Biochemist: What is the target, and what binder do we start from?

The target, a nitroreductase family deazaflavin-dependent oxidoreductase from unclassified Acidobacteriota, possibly one domain of it: MFLYLTTTGRRTGLPREIEIWFTERGGHFYVIAEHRDRANWVRNIRANLHVHVRAGDRRFAGTARLVDDEREPDLAEAVKALSDAKYGWSDGLIVEITPENSWPVSPESVTARRVR

The starting minibinder: QLSPREEILAALREYREIFEDPNGDVRDLVEFINLVDRRVEQLDDPEVKDKFKQLSRAVNRISQIADLDEDVPPELRRELRRAFREFRRAVER

Predicted starting complex, target first:
Amino acid sequence: MFLYLTTTGRRTGLPREIEIWFTERGGHFYVIAEHRDRANWVRNIRANLHVHVRAGDRRFAGTARLVDDEREPDLAEAVKALSDAKYGWSDGLIVEITPENSWPVSPESVTARRVR
Amino acid sequence: QLSPREEILAALREYREIFEDPNGDVRDLVEFINLVDRRVEQLDDPEVKDKFKQLSRAVNRISQIADLDEDVPPELRRELRRAFREFRRAVER
């Protein structure tokens, strides 16, 4: 399954959406940039850590951070193991997305065209 | 109620042209993957799961290159079409 990640374009200020594989662990979402710092969405996150995510029926705002394998080797190993198990691949720069404290998911709050 | 196999077969018919198109939109490729993902798990066929994983990998690689200011390599598009056809054959068996 792919999620839809929206970052803020670092030059334009406009929303930029990508489709990417993901894993979940400990209330966080993890995505892996195959092209590391060459990825425009990674560069956008460095400039503005606020993101929006859609994953199936779930939709939320969150904050993104880059995971440094050398500074957090246990987390990086755990995330790569999840990606390897789910997709058979894990080679890239790990990005952790933490959902912000949005209001509880309800029928009205799940309507895809609204941000809360 | 359609079975998981019947639902996958219906999606295969709807999305075939997008996978065969060398300029097929990444968003449509991803839509197909997300549409059938749960049905592939429910079908629980090892070969179908393996071919779906290979197809999903090709789509993910294309999606990540599409974010770069670079063209998608033609060989990756050929890999995508091959992976789609192999997945279809596995489901149809």

Structural biologist: The binder's second helix lies against the target's M1, F2, Y4 and E19. Its third helix runs past target W21 and the I18 to I20 strand toward H35, R38, N40 and W41. All structures and outcomes here are computed, not measured.

Biochemist: What happens with N to V at position 60 and L to W at position 68?

Structural biologist: Predicted affinity falls sharply. In the starting design's third helix, N60 rests against target F2 and W21 and hydrogen-bonds to the W21 backbone, while L68 meets target H35 and R38. The mutant cannot be placed reliably. Valine lacks the amide and tryptophan may be too bulky, but either could be responsible.

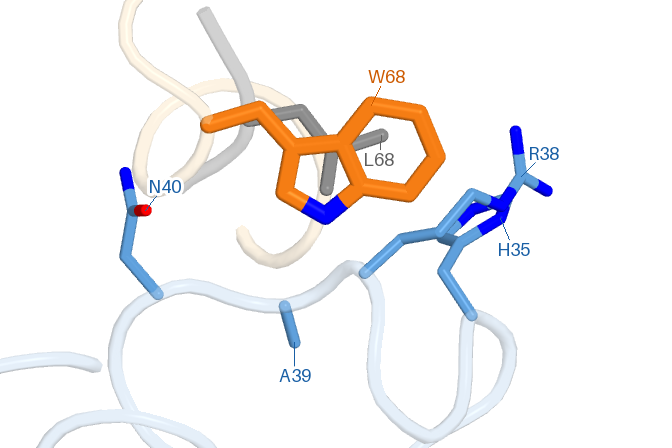
L to W at position 68 near target H35, R38 and N40, with the old side chain gray, the new one orange and target residues blue. Dashes in these pictures mark polar contacts in a single prediction; the description keeps to bonds found in a majority of the models.

Biochemist: And D to E at position 67 with E to M at position 70?

Structural biologist: This mutant scores below the start. D67 hydrogen-bonds to the backbone of target N40 and W41. The longer glutamate reaches target R16 for a salt bridge but gives up those side-chain bonds, and neutral M70 loses the loop's salt bridge with target R38. The trade appears unfavorable.

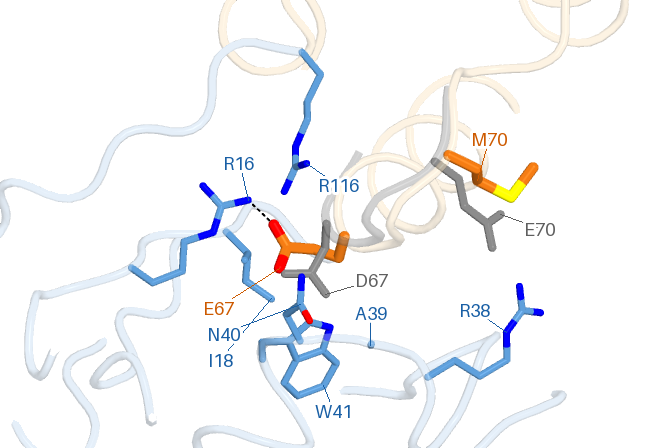
D to E at position 67 and E to M at position 70, with target R16, R38, N40 and W41.

Biochemist: What about R to E at position 57 and D to Q at position 69?

Structural biologist: It is predicted to bind much worse. Position 57 still touches target W21, and loop position 69 remains marginal, so the local contacts explain little. Elsewhere, binder N60 loses its bond to the W21 backbone, and binder K53 and Q64 lose contact with target Y87 and I20.

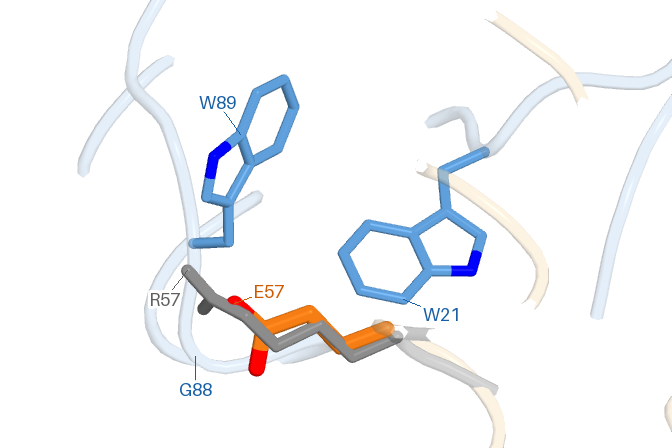
R to E at position 57, beside target W21, G88 and W89.

Biochemist: Next, N to Y at position 34 and S to I at position 63?

Structural biologist: Predicted affinity is far lower. Y34, in the second helix, keeps the bond to target F2's backbone and adds contact with target Y4. I63 touches F2 but cannot make serine's hydrogen bond to the backbone of target E19. Binder N60 also loses its backbone bond, so the larger residues may disturb the fit.

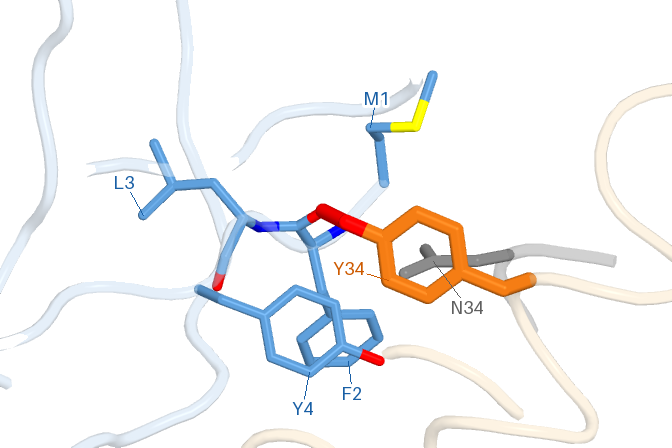
N to Y at position 34, with target M1, F2 and Y4.

Biochemist: How about V to A at position 30 and I to M at position 33?

Structural biologist: Predicted affinity rises, and this mutant becomes the running best. A30 keeps contact with target F2 and E19 but leaves Y4, and M33 meets F2 as isoleucine did. Farther off, binder D69 gains a salt bridge with target R16. A smaller residue beside a flexible one may help the helix settle, though their contributions cannot be separated.

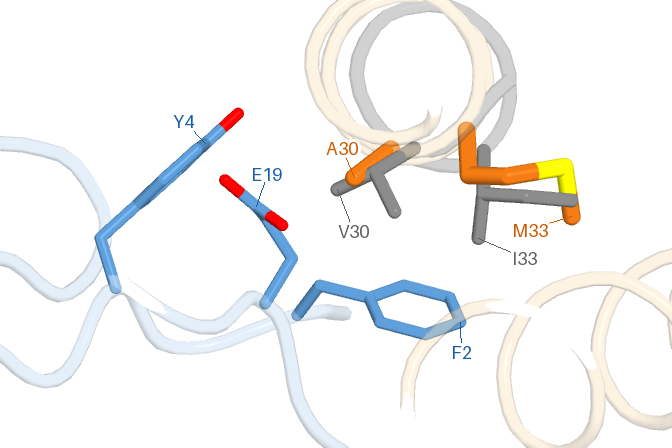
V to A at position 30 and I to M at position 33, facing target F2, Y4 and E19.

Biochemist: On that background, I to T at position 65 and D to G at position 69?

Structural biologist: Predicted affinity is about the same, so the running best stays. Either residue at 65 only grazes target H35. Glycine removes D69's salt bridge with target R16 and hydrogen bond to N40, suggesting those links are dispensable here.

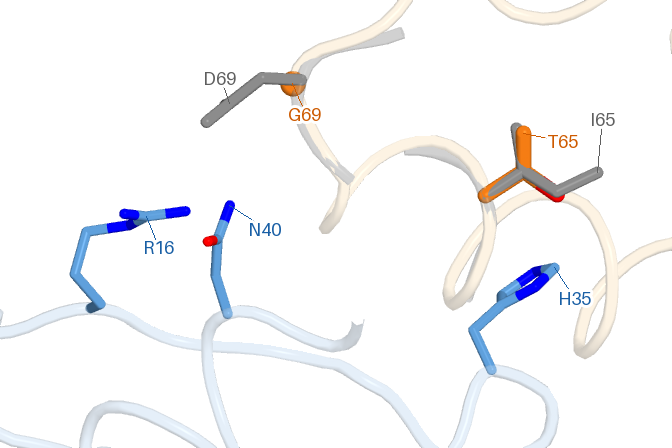
I to T at position 65 and D to G at position 69, near target R16, H35 and N40.

Biochemist: And M to F at position 33 with N to M at position 34?

Structural biologist: It is expected to be a weaker binder. F33 still meets target F2, but M34 turns toward target G56 and loses asparagine's bond to the F2 backbone. Binder A30 also leaves F2 and E19 for Y4, which suggests a shifted helix.

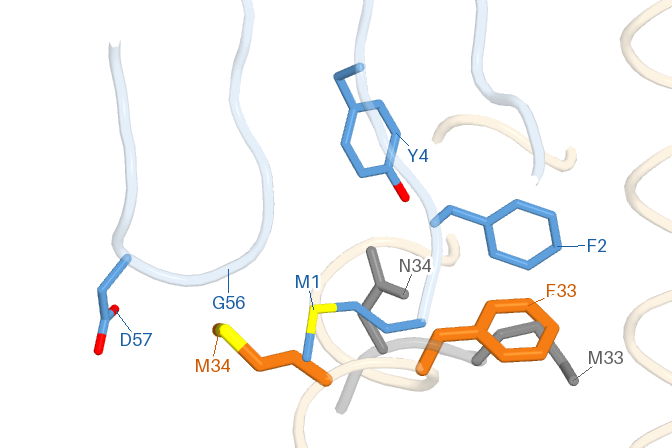
M to F at position 33 and N to M at position 34, with target F2, Y4 and G56.

Biochemist: What of A to G at position 30 and L to S at position 68?

Structural biologist: That scores far below the running best. G30 makes a backbone hydrogen bond to target E19 but loses alanine's nonpolar contacts, and S68 no longer covers target H35 and R38. New polar links, including binder E31 to target R54, apparently fail to compensate. Glycine may also loosen the helix.

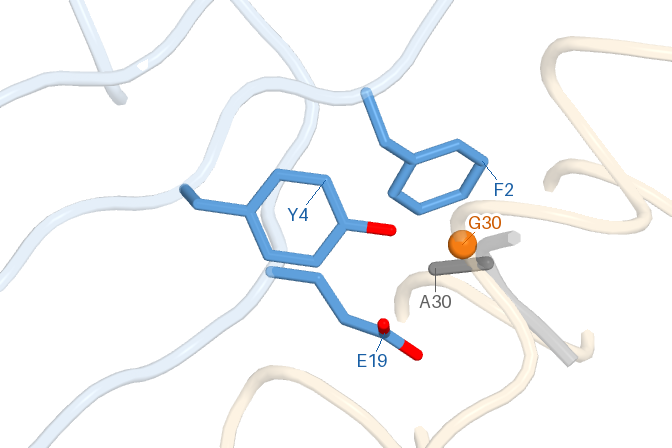
A to G at position 30, opposite target F2, Y4 and E19.

Biochemist: And A to Y at position 30 with L to R at position 68?

Structural biologist: Predicted affinity falls steeply. Y30 still touches target F2 and E19, but R68 only skims target H35, R38 and N40, perhaps repelled by R38. Binder D37 loses its bond to target M1. Every replacement of L68 so far accompanies a large loss, though never as a lone substitution.

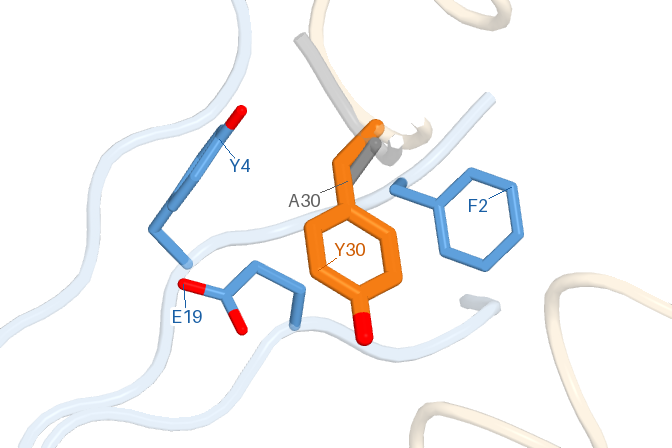
A to Y at position 30, with target F2, Y4 and E19.

Biochemist: What about S to D at position 56 and D to N at position 67?

Structural biologist: The mutant is predicted to bind worse. D56 preserves serine's hydrogen bond to target W21. N67, despite its similar shape, loses the side-chain bonds to the backbone of target N40 and W41. That backbone seems to prefer a short, charged acceptor.

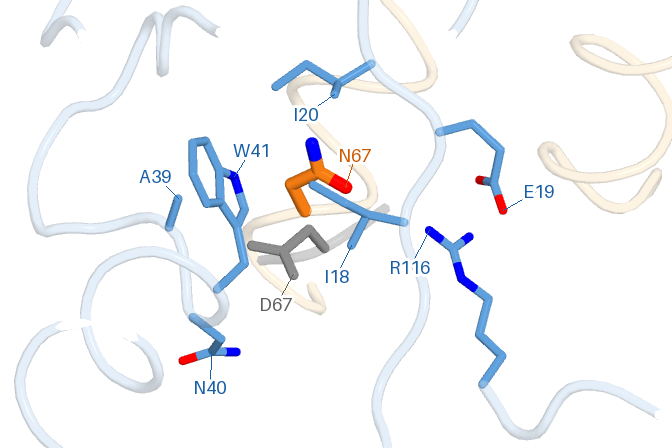
D to N at position 67, among target I18, N40 and W41.

Biochemist: Then N to D at position 60 and D to E at position 67?

Structural biologist: Predicted affinity is much lower, and no dependable pose emerges. Both original residues bond to target backbone. Aspartate at 60 cannot donate a hydrogen bond and would put charge beside target F2 and W21, plausibly compounding the poor fit of E67 seen earlier.

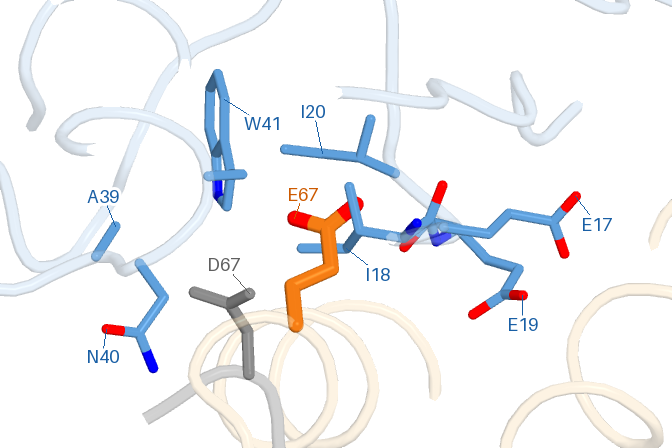
D to E at position 67, laid onto the earlier design's pose near target I18, N40 and W41.

Biochemist: How does R to F at position 61 fare with D to N at position 69?

Structural biologist: It scores below the running best. R61 scarcely reaches target E34, whereas F61 lies against E34 and W89. N69 loses the links to target R16 and N40, but so did glycine without evident cost, so the contacts leave this loss unexplained.

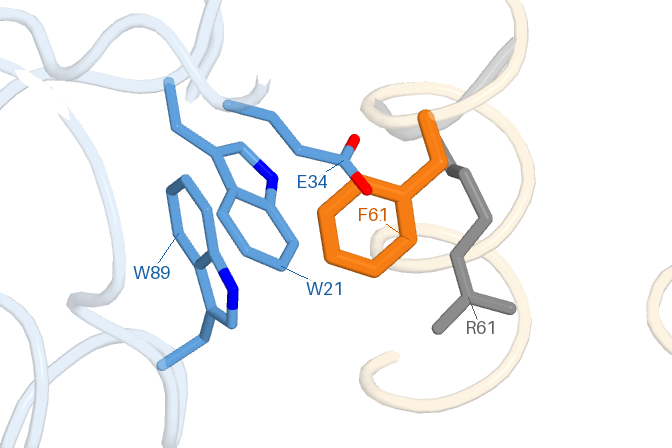
R to F at position 61, near target W21, E34 and W89.

Biochemist: And D to A at position 37 with S to Q at position 56?

Structural biologist: This is expected to be a far weaker binder. D37 bonds to the backbone of target M1, while alanine makes no lasting contact. Q56 touches target W21 without serine's hydrogen bond. Losing a polar anchor on each helix is a plausible cause.

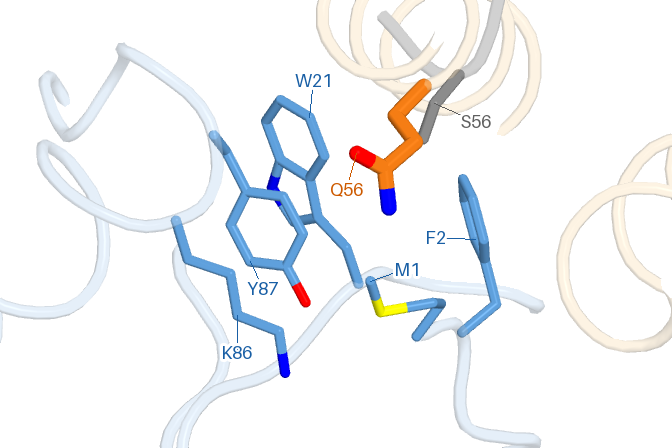
S to Q at position 56, with target F2, W21 and Y87.

Biochemist: What about R to N at position 27 and N to L at position 60?

Structural biologist: Predicted affinity falls. N27 reduces a salt bridge with target E17 to a hydrogen bond. L60 fits against target F2, I20 and W21 but cannot bond to the W21 backbone, and binder Q64 loses its bond to target I32. Added nonpolar contact seems not to cover these losses.

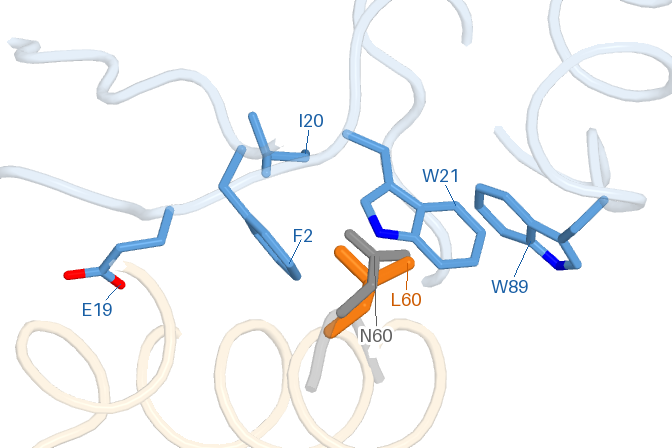
N to L at position 60, among target F2, I20 and W21.

Biochemist: And V to A at position 26 with E to D at position 31?

Structural biologist: It scores above the running best and replaces it. Position 26 only brushes target E19 either way. E31 hardly reached target Y4, but the shorter D31 hydrogen-bonds to it through both side chain and backbone. Binder A30 and N34 also engage Y4, and S63 adds a bond to E19. This network may explain the gain, although A26 could contribute.

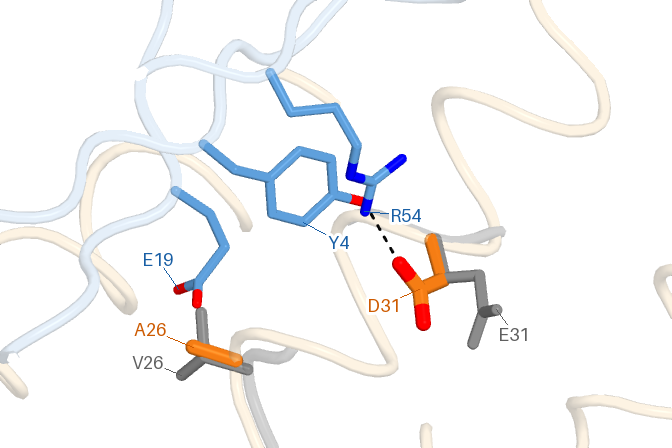
V to A at position 26 and E to D at position 31, with target Y4, E19 and R54.

Biochemist: From there, R to A at position 27 and S to P at position 56?

Structural biologist: It is predicted to bind far worse. Although near the like-charged target R54, R27 lies across target Y4 and E19 and pairs with E17; alanine loses nearly all of this. P56 touches target M1, F2 and W21, but forfeits the W21 hydrogen bond and may distort the third helix.

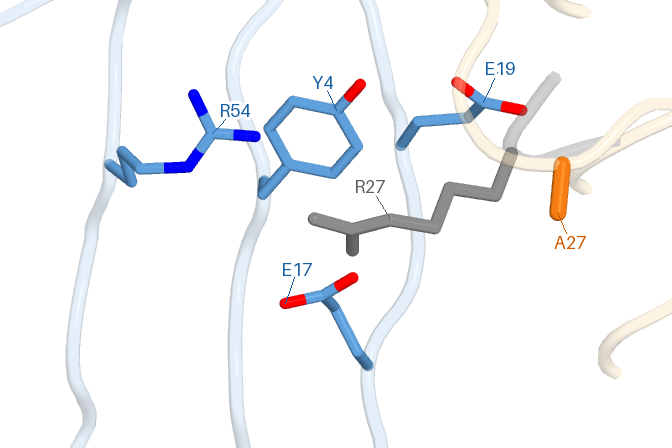
R to A at position 27, with target Y4, E17, E19 and R54.

Biochemist: Which design is best overall?

Structural biologist: The one carrying A26, A30, D31 and M33. It has a confidently modelled interface and is predicted to bind far better than the start.

Its sequence: QLSPREEILAALREYREIFEDPNGDARDLADFMNLVDRRVEQLDDPEVKDKFKQLSRAVNRISQIADLDEDVPPELRRELRRAFREFRRAVER

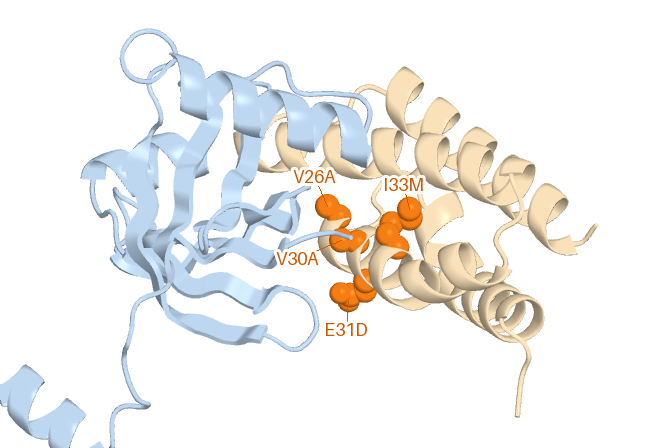
The whole final complex, with the target pale blue, the binder pale orange and side chains that differ from the start as orange spheres.

Biochemist: So what does this target want from a binder?

Structural biologist: The predictions favor polar side chains that reach its exposed backbone: binder N34 to F2, D37 to M1, N60 to W21, S63 to E19, Q64 to I32 and E34, and D67 to N40 and W41. Around target F2 and Y4, they favor a small alanine at 30, methionine at 33 and a short acid at 31. They also favor keeping arginine at 27 for target E17, serine at 56 for W21, and leucine at 68 against H35 and R38. Positions 65 and 69 look more forgiving, though not toward every change.

Since the substitutions come in pairs, individual preferences remain inferences. The predictions argue against trading backbone hydrogen bonds for nonpolar bulk, placing glycine or proline in the contacting helices, and assuming that even similar residues can replace N60 or D67.